# Mutating an antibody Fv against a MIP18 family-like protein

The target is a MIP18 family-like domain-containing protein from unclassified Candidatus Omnitrophota.

Target sequence: MGTQLTREDVIAVAKQCFDPEIPVNIWDLGLIYDIDIPSGSDDVHIKMSLTSKACPAAQQIPEMLRSKLKVSGKTREIKIDLVFDPVWTPERISAEGKKKLGLLEE

Starting Fv, numbered sequentially along each chain: VH: QVQLQQSGAELVKPGASVKISCKASGYSFDYSRMNWVKQRPGKGLEWIGQILPLFDFVNYNGKFKGKATLTADKSSSTAYMQFSSLTSEDSAVYFCARTPLRYPGGDVYWGQGTTLTVSS VL: DIQMTQTTSSLSASLGDRVSISCRASQDIDGNLNWYQQKPDGTVKLLIHYASNLRSGVPSRFSGSGFGTDYSLTITNLEQEDIATYFCQQDKSRTWTFGAGTKLEIK

Structure prediction before any mutation:
Amino acid sequence: MGTQLTREDVIAVAKQCFDPEIPVNIWDLGLIYDIDIPSGSDDVHIKMSLTSKACPAAQQIPEMLRSKLKVSGKTREIKIDLVFDPVWTPERISAEGKKKLGLLEE
Amino acid sequence: QVQLQQSGAELVKPGASVKISCKASGYSFDYSRMNWVKQRPGKGLEWIGQILPLFDFVNYNGKFKGKATLTADKSSSTAYMQFSSLTSEDSAVYFCARTPLRYPGGDVYWGQGTTLTVSS
Amino acid sequence: DIQMTQTTSSLSASLGDRVSISCRASQDIDGNLNWYQQKPDGTVKLLIHYASNLRSGVPSRFSGSGFGTDYSLTITNLEQEDIATYFCQQDKSRTWTFGAGTKLEIK
């Protein structure tokens, strides 16, 4: 159990996954809505969204995340739900993500 | 082909407001930054600010905060710069300039410029 | 803010000459420097980005060089159409700053 994926591991991997059109990782874009590791389960459940439902290149982001999590060498069954309710908005972008997009601090 | 077409010359009185437009075509307007630059005769170039239309993120040069307001209309691919409380120091040529979202590199295209004259 | 200095405000040269225009930054900008040409009619075009990368469609007689704080634009085999003012601009910081410009004239 000490070698199983943690919430912190999922976050670290998400920071290595990038949107194909926006030069910010998916964690800082606020695309990860929830990370749930149910008690007594070998599963990790990730709820995430995209900045736009209509972006074909972005539809590959969930599988990119899954693949990177599997390469980590830690074990859990990874379940990723892609949701569009609630709709993603720019307010979900972290302070770091806004900085990377060139927004000057007010 | 990328084109930035700016609105025409303006002659206005001190204390008035003015709104200059920059209509873009030939690229993805939402996913590029639109910059605004001031040029006074013999005074060089000053960056006013930029807007990212995708999220309406706006950065201002501190010198122009409260003076300039940058907006964008994604449906018409048009960026706007509005000045308030105009003075003679605002008389200049104003350019819009497109830069890509991903950098460094990528092309920069300039509009033709809009001459603003503030005269009593 | 990063100050950009072009010490030569005006430069006079003959057709066919080689000219160089200098630009100095107040701090290291790590090659994040662009060169622009402003024609007498006021139109502005990018010539060179990231210190030395020639924009597609710009004649190869234009070249850029430099690193750290010191940069230059070189024009060889000067032509009539090169009459313009040349500006450097740094984009290392999110706030752009420009040199004062160097006006190139043909004598």
């Amino acid at each position: 159990m000490g070698t199983q994926l943690t919430r912190e591991d999922v976050i670290a991997v998400a920071k290595q996954c990038f949107d194909p059109e926006i030069p910010v990782n998916i964690w800082d874009l606020g695309l990860i809505y929830d990370i749930d590791i149910p008690s007594g389960s070998d599963d990790v459940h990730i709820k995430m969204s995209l900045t736009s439902k209509a972006c074909p290149a972005a539809q590959q982001i969930p599988e990119m995340l899954r693949s990177k999590l599997k390469v980590s060498g830690k074990t859990r069954e990874i379940k990723i739900d892609l949701v569009f309710d609630p709709v993603w908005t720019p307010e979900r972008i972290s302070a770091e993500g806004k900085k990377k997009l060139g927004l000057l601090e007010e | 082909q990328v084109q930035l077409q700016q609105s025409g010359a303006e002659l206005v009185k001190p204390g008035a407001s003015v709104k200059i437009s920059c209509k873009a075509s030939g690229y993805s307007f939402d996913y590029s930054r639109m910059n605004w630059v001031k040029q006074r005769p013999g005074k060089g170039l000053e960056w006013i600010g930029q807007i990212l239309p995708l999220f309406d993120f706006v950065n201002y040069n501190g010198k122009f905060k409260g003076k300039a307001t940058l907006t964008a209309d994604k449906s018409s691919s048009t960026a706007y710069m509005q000045f308030s409380s105009l003075t003679s120091e605002d008389s200049a040529v104003y350019f819009c300039a497109r830069t890509p979202l991903r950098y460094p590199g990528g092309d920069v295209y300039w509009g033709q410029g809009t001459t603003l004259t503030v005269s009593s | 803010d990063i100050q950009m200095t072009q010490t030569t405000s005006s430069l006079s040269a003959s057709l066919g000459d080689r000219v160089s225009i200098s630009c100095r930054a107040s701090q290291d900008i790590d090659g994040n420097l662009n060169w622009y040409q402003q024609k007498p009619d006021g139109t502005v075009k990018l010539l060179i980005h990231y210190a030395s990368n020639l924009r597609s469609g710009v004649p190869s007689r234009f070249s850029g060089s430099g690193f750290g704080t010191d940069y230059s634009l070189t024009i060889t085999n000067l032509e009539q159409e090169d009459i313009a003012t040349y500006f450097c601009q740094q984009d290392k910081s999110r706030t752009w700053t420009f040199g004062a410009g160097t006006k190139l004239e043909i004598k």

Every structure and binding effect described here is predicted by computation, not measured.

## Heavy-chain Phe55→Met/Leu101→Ser

Phe55, in CDR-H2, rests against the target's Ile22, Trp88, Pro90, Ile93 and Leu101, while the antibody's Leu101, in CDR-H3, touches target Pro23. The variant ranks far worse than the parent sequence, the best design so far, and yields no reliable pose. Flexible methionine may fill this hydrophobic patch less well than a ring, and serine offers little nonpolar surface.

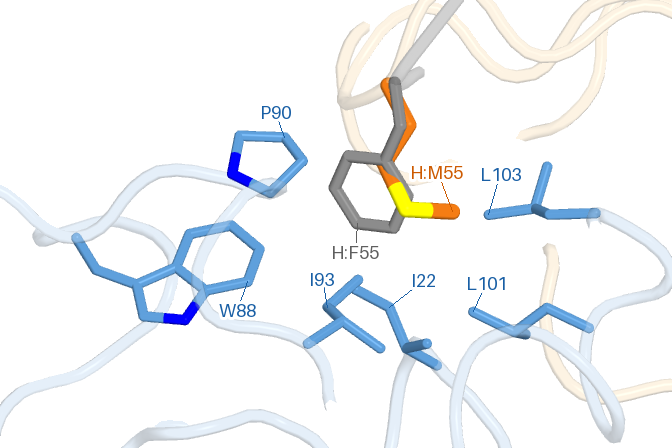
Heavy-chain Phe55→Met near target Ile22, Trp88 and Ile93, with the old side chain gray, the new one orange and target residues blue. Dashes in these pictures mark polar contacts in a single prediction; the description keeps to bonds found in a majority of the models.

## Heavy-chain Phe55→Met/Arg102→Asn

The same methionine is paired with a mutation of CDR-H3 Arg102, which hydrogen-bonds to the backbone of target Pro20 and lies against Pro23. Binding is predicted to weaken greatly, and the pose is again uncertain. Asparagine may be too short to reach that backbone, though Met55 could also be responsible.

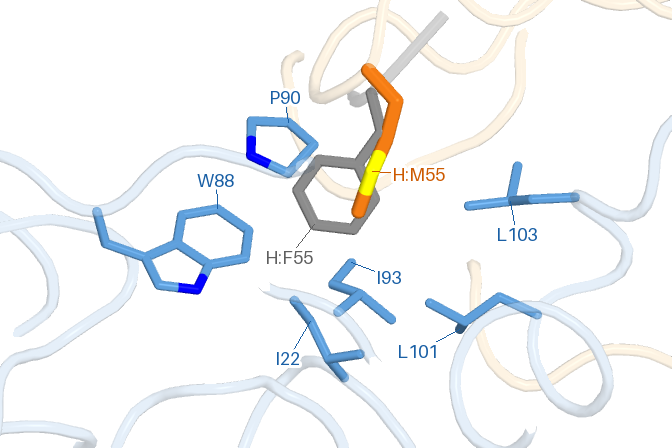
Heavy-chain Phe55→Met beside target Trp88, Pro90 and Leu101.

## Heavy-chain Phe57→Tyr/Arg102→Ser

Phe57, in CDR-H2, contacts target Ile93, Lys98, Leu101 and Leu103, and Arg102 holds the target's Pro20 backbone. This variant is expected to be a much weaker binder, with no dependable placement. Tyrosine brings a hydroxyl into largely nonpolar surroundings and serine lacks arginine's reach, so either could be costly.

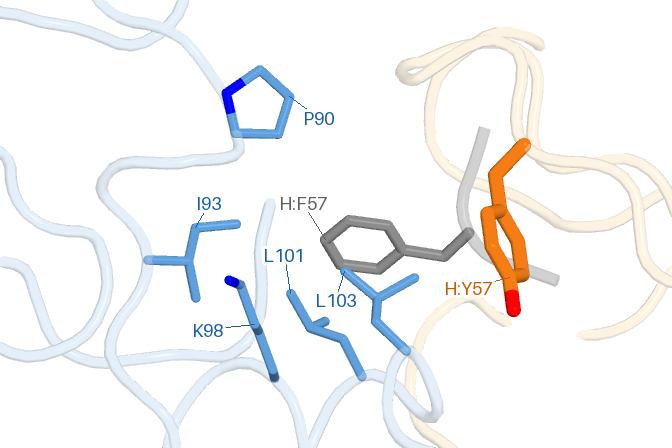
Heavy-chain Phe57→Tyr near target Ile93, Lys98, Leu101 and Leu103.

## Heavy-chain Phe57→Ile and light-chain Arg94→Ser

Phe57 covers the patch around target Leu103. Light-chain Arg94, in CDR-L3, bonds to the backbone of target Lys99 and touches Gly102 and Leu104. The pair ranks far worse, and no convincing complex emerges. Both side chains shrink, which may loosen the hold on the target's C-terminal stretch.

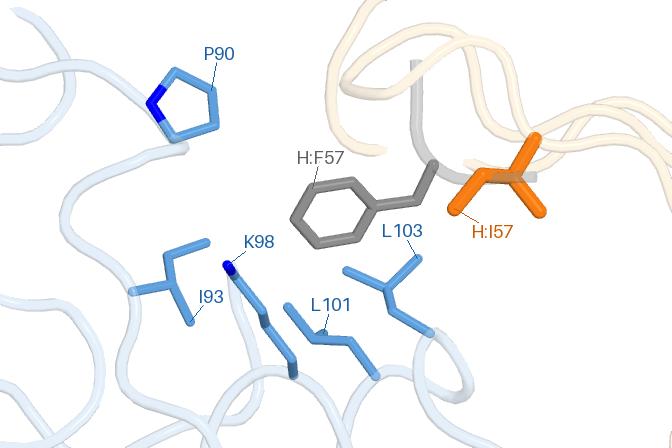
Heavy-chain Phe57→Ile near target Pro90, Ile93 and Leu103.

## Heavy-chain Leu101→Arg/Arg102→Lys

These CDR-H3 neighbors both touch target Pro23, and Arg102 also bonds to the backbone of target Pro20. Together the mutations are predicted to weaken binding sharply, leaving the pose unresolved. Lysine preserves a charge and hydrogen-bond donor, so exchanging nonpolar leucine for arginine is the likelier problem.

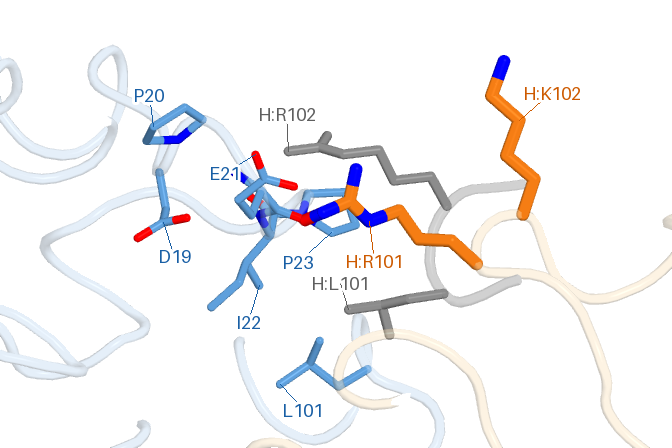
Heavy-chain Leu101→Arg/Arg102→Lys beside target Asp19 through Pro23.

## Heavy-chain Tyr31→Asn/Phe57→Ile

Tyr31, in CDR-H1, leans on target Glu21, and Phe57 on the patch around target Leu103. The variant ranks worse and cannot be placed with confidence. Losing both rings probably removes useful packing surface. None of the mutations so far is carried forward.

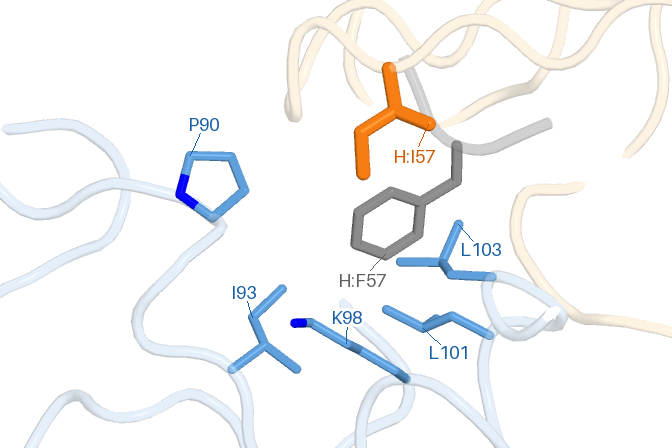
Heavy-chain Phe57→Ile with target Ile93, Lys98 and Leu101.

## Heavy-chain Leu52→Arg and light-chain Arg94→Lys

Leu52, in CDR-H2, has no consistent target contact, whereas light-chain Arg94 engages target Lys99, Gly102 and Leu104. The variant is expected to be a stronger binder and becomes the parent sequence.

The pose shifts. Arg52 hydrogen-bonds to the backbone of target Leu101 and Gly102, heavy-chain Arg33 loses its bond to that leucine, and Lys94 makes no lasting contact. Heavy-chain Tyr31 and Leu54 reach target Thr51, Phe55 trades target Pro90 for Leu103, and Phe57 leaves target Ile93. Arginine suits exposed carbonyls where a helix gives way to a loop, so Arg52 plausibly anchors the new pose, although it is not tested alone.

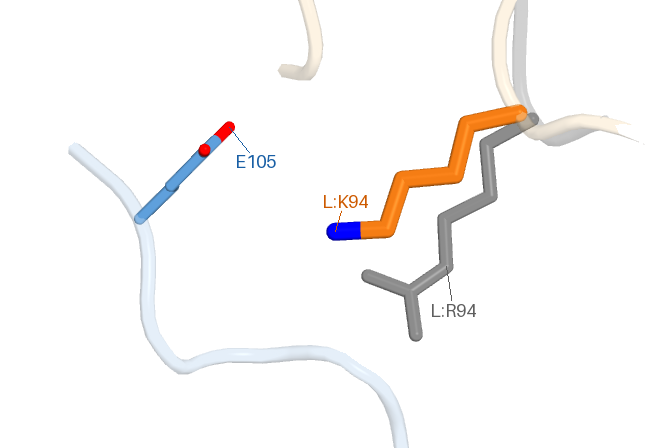
Light-chain Arg94→Lys near target Glu105, with the old binder laid onto the new pose.

## Heavy-chain Ser28→Phe/Arg102→Lys

Ser28, in CDR-H1, makes no regular contact, while Arg102 meets target Pro20 and Pro23. This combination ranks better, and both mutations are kept.

Phe28 settles against target Ser52, Ala54 and Cys55. Lys102 retains the Pro20 backbone bond but leaves Pro23, and heavy-chain Tyr31 loses touch with target Ile22. The ring's new packing is the likeliest gain. Lys102 is evidently tolerated here, which adds to the suspicion against Arg101 earlier.

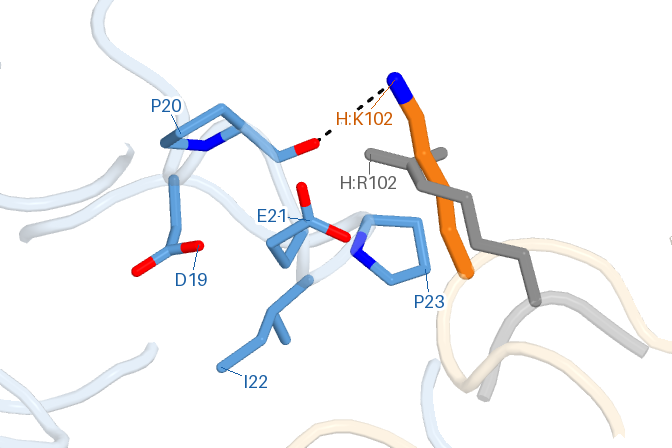
Heavy-chain Arg102→Lys beside target Pro20, Glu21 and Pro23.

## Heavy-chain Arg52→Leu/Lys102→Arg

Both positions revert to their starting residues. In the parent sequence, Arg52 bonds to the backbone of target Leu101 and Gly102, and Lys102 to that of target Pro20. Predicted binding weakens greatly, and no trustworthy pose remains. Leucine's side chain cannot donate hydrogen bonds, which fits an anchoring role for Arg52, but the change at 102 may contribute.

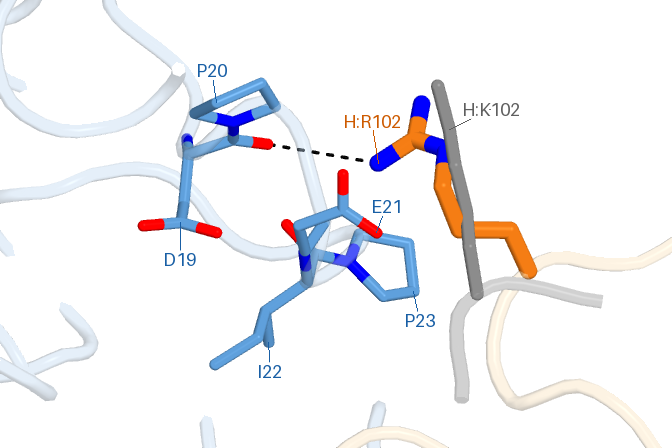
Heavy-chain Lys102→Arg near target Asp19, Pro20 and Pro23.

## Heavy-chain Tyr31→Lys/Phe57→Leu

Tyr31 now hydrogen-bonds to target Thr51 and contacts Glu21, Ser52 and Cys55, while Phe57 lies against target Leu103 and Glu105. The result ranks far worse.

Lys31 forms salt bridges with target Asp19 and Glu21 but gives up the Thr51 bond, and Leu57 only grazes target Gly102 and Leu103. Heavy-chain Arg52 also loses target Gly102, and Phe55 loses target Trp88. Exposed salt bridges often gain little over hydration, and these apparently cannot offset the losses.

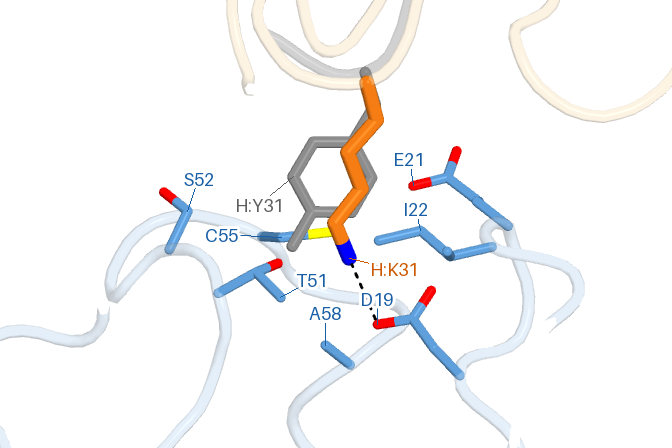
Heavy-chain Tyr31→Lys among target Asp19, Glu21, Thr51 and Cys55.

## Heavy-chain Tyr31→His/Leu54→Val

Tyr31 spans target Glu21 and the Thr51–Cys55 loop, and CDR-H2 Leu54 touches target Ile22, Thr51 and Trp88. The mutations are predicted to strengthen binding and enter the parent sequence.

His31 hydrogen-bonds to both target Glu21 and Thr51 and packs against Ile22, while Val54 keeps target Thr51 and Trp88. Heavy-chain Phe28 moves from target Ser52 to Pro56, and heavy-chain Leu101 and Lys102 pick up target Ile22 and Pro23, respectively. Histidine's compact ring can bridge polar partners, and the smaller valine may let the loops sit closer.

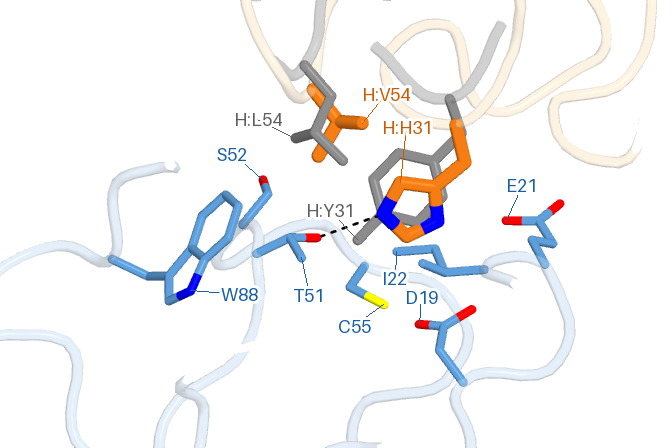
Heavy-chain Tyr31→His/Leu54→Val near target Glu21, Ile22, Thr51 and Trp88.

## Light-chain Gly31→Lys/Asn32→Tyr

Neither of these CDR-L1 residues has a persistent target contact. The variant ranks about the same and is set aside. The larger replacements also fail to engage the target, which probably explains the lack of change.

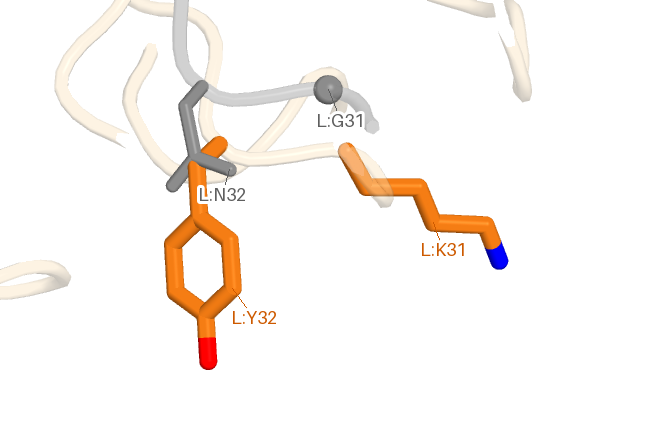
Light-chain Gly31→Lys/Asn32→Tyr, with no target residue close enough to draw.

## Heavy-chain Thr99→Ser and light-chain Gly31→Lys

Thr99, in CDR-H3, is out of steady contact with the target, as is light-chain Gly31. The variant is expected to be a stronger binder, and both mutations carry forward.

Neither new residue engages the target, and heavy-chain Leu101 loosens its contact with target Ile22, so the contacts do not explain the gain. Lys31 was also present in the preceding neutral pair, hinting at an indirect effect of Ser99 on loop shape.

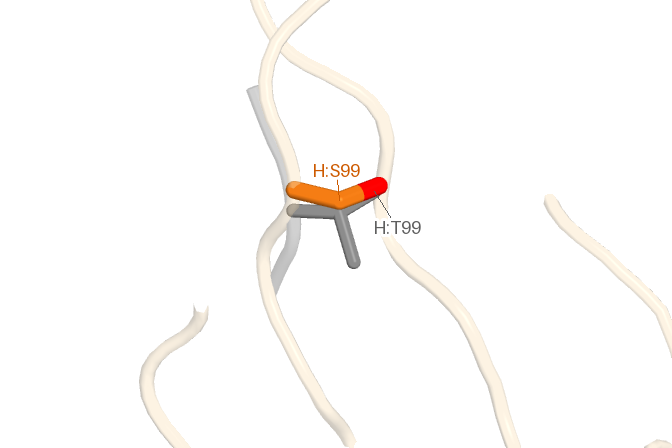
Heavy-chain Thr99→Ser, with no target residue within drawing range.

## Heavy-chain Val108→Ile and light-chain Thr95→Arg

Val108, in CDR-H3, and Thr95, in CDR-L3, make no sustained contact with the target. Predicted binding is essentially unchanged, and the parent sequence stays. Their replacements make none either, so the added bulk and charge seem to find no partner.

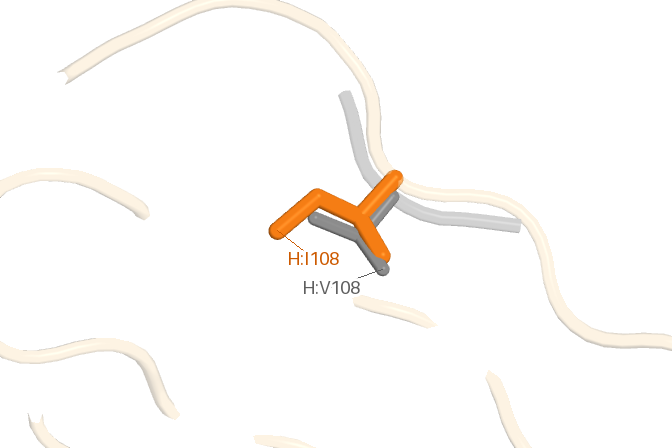
Heavy-chain Val108→Ile, with no target residue near enough to show.

## Heavy-chain Leu101→Pro/Lys102→Arg

Leu101 only brushes target Glu21, Ile22 and Pro23, while Lys102 packs along that stretch and bonds to the backbone of target Pro20. The variant ranks far worse.

Pro101 touches target Glu21, and Arg102 keeps only target Pro23, losing the backbone bond. Heavy-chain Val54 leaves target Trp88, and new contacts elsewhere, including heavy-chain Asp30 with target Ser52, do not compensate. Since arginine made the Pro20 bond in earlier designs, proline may be distorting the loop.

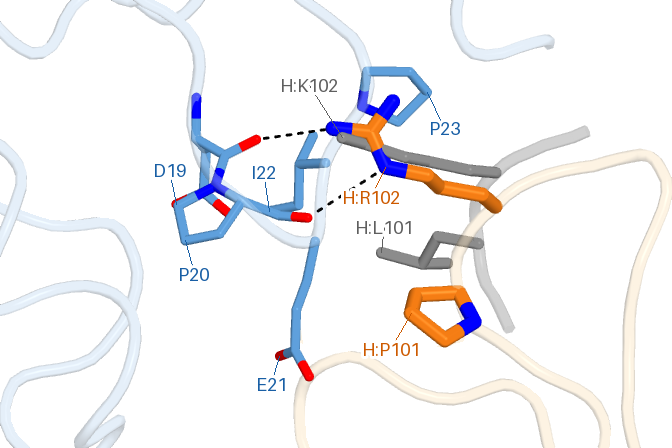
Heavy-chain Leu101→Pro/Lys102→Arg beside target Pro20 through Pro23.

## Heavy-chain Phe57→Trp/Leu101→Val

Phe57 rests on target Leu103, and the antibody's Leu101 skims target Glu21 through Pro23. A much weaker binder is expected, with no well-defined pose. Tryptophan may be too bulky for its site, or β-branched valine may disturb CDR-H3.

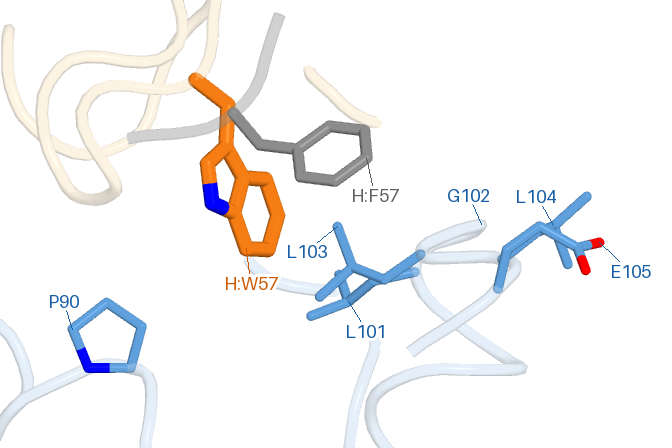
Heavy-chain Phe57→Trp near target Leu101, Gly102 and Leu103.

## Heavy-chain Phe28→Ile/Phe57→Gln

Phe28 covers target Ala54, Cys55 and Pro56, and Phe57 touches target Leu103. Replacing both is predicted to weaken binding greatly.

Ile28 and Gln57 keep the same partners, so those contacts alone do not explain the drop. Elsewhere, heavy-chain Val54 loses target Thr51 and Lys102 loses target Glu21 and Ile22, while His31 and Phe55 gain target Ser52 and Ile22, respectively. Flat rings may simply provide better packing at 28 and 57.

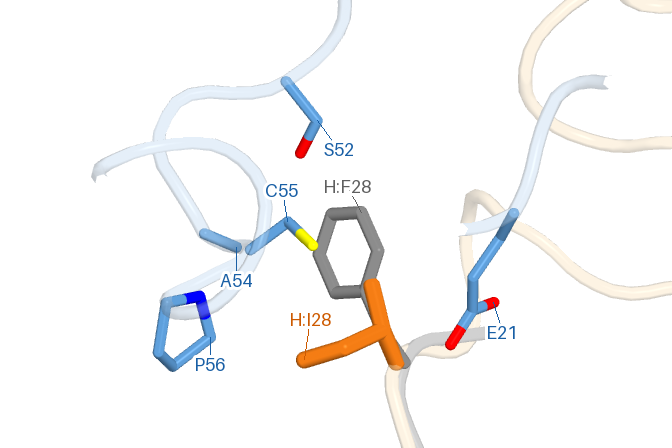
Heavy-chain Phe28→Ile against target Ala54, Cys55 and Pro56.

## Heavy-chain Phe28→Ser/His31→Lys

Phe28 lies on target Ala54 through Pro56, and His31 bridges target Glu21 and Thr51. This variant ranks far worse, without a credible pose. Serine gives up the ring's surface and lysine probably cannot reproduce histidine's bridge, undermining CDR-H1 at both positions.

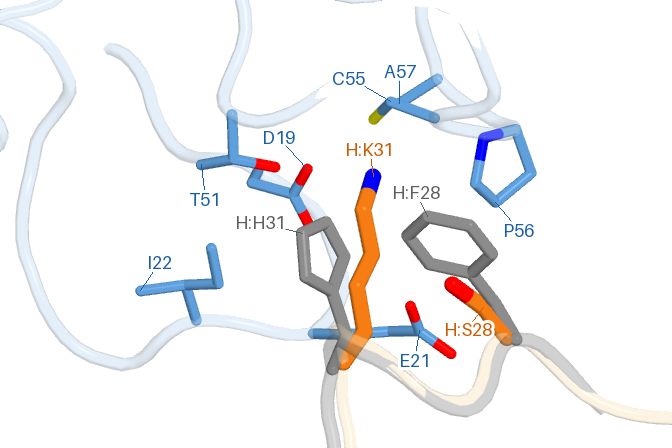
Heavy-chain Phe28→Ser/His31→Lys near target Glu21, Thr51, Cys55 and Pro56, with the variant laid onto the earlier design's pose.

## The final design

The best design overall is the variant that introduced heavy-chain Ser99. It carries heavy-chain Ser28→Phe/Tyr31→His/Leu52→Arg/Leu54→Val/Thr99→Ser/Arg102→Lys and light-chain Gly31→Lys/Arg94→Lys. It ranks far better than the starting Fv, and its interface is predicted with confidence.

Final sequence: VH: QVQLQQSGAELVKPGASVKISCKASGYFFDHSRMNWVKQRPGKGLEWIGQIRPVFDFVNYNGKFKGKATLTADKSSSTAYMQFSSLTSEDSAVYFCARSPLKYPGGDVYWGQGTTLTVSS VL: DIQMTQTTSSLSASLGDRVSISCRASQDIDKNLNWYQQKPDGTVKLLIHYASNLRSGVPSRFSGSGFGTDYSLTITNLEQEDIATYFCQQDKSKTWTFGAGTKLEIK

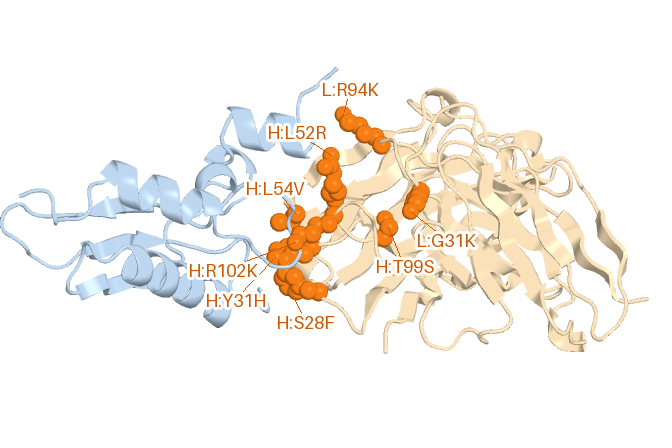
The final complex, with the target pale blue, the binder pale orange and side chains that differ from the start as orange spheres.

## What the target wants from a binder

The predictions favor a heavy-chain interface, with the caveat that every mutation was tested in a pair. In CDR-H1, they favor an aromatic ring at 28 over target Ala54–Pro56, and histidine at 31 bridging target Glu21 and Thr51.

In CDR-H2, they favor arginine at 52 for the backbone of target Leu101 and Gly102, and a compact hydrophobic residue at 54 against target Thr51 and Trp88. Phe55 covers target Trp88, Ile93, Leu101 and Leu103, with Phe57 also resting on that last leucine. In CDR-H3, position 102 calls for a long, positively charged donor, preferably lysine, that reaches the backbone of target Pro20.

Avoid replacing heavy-chain Phe55, Phe57 or Leu101, shortening position 102 to serine or asparagine, or placing lysine at heavy-chain 31 for its salt bridges. Every variant with one of these changes ranks worse than its parent sequence.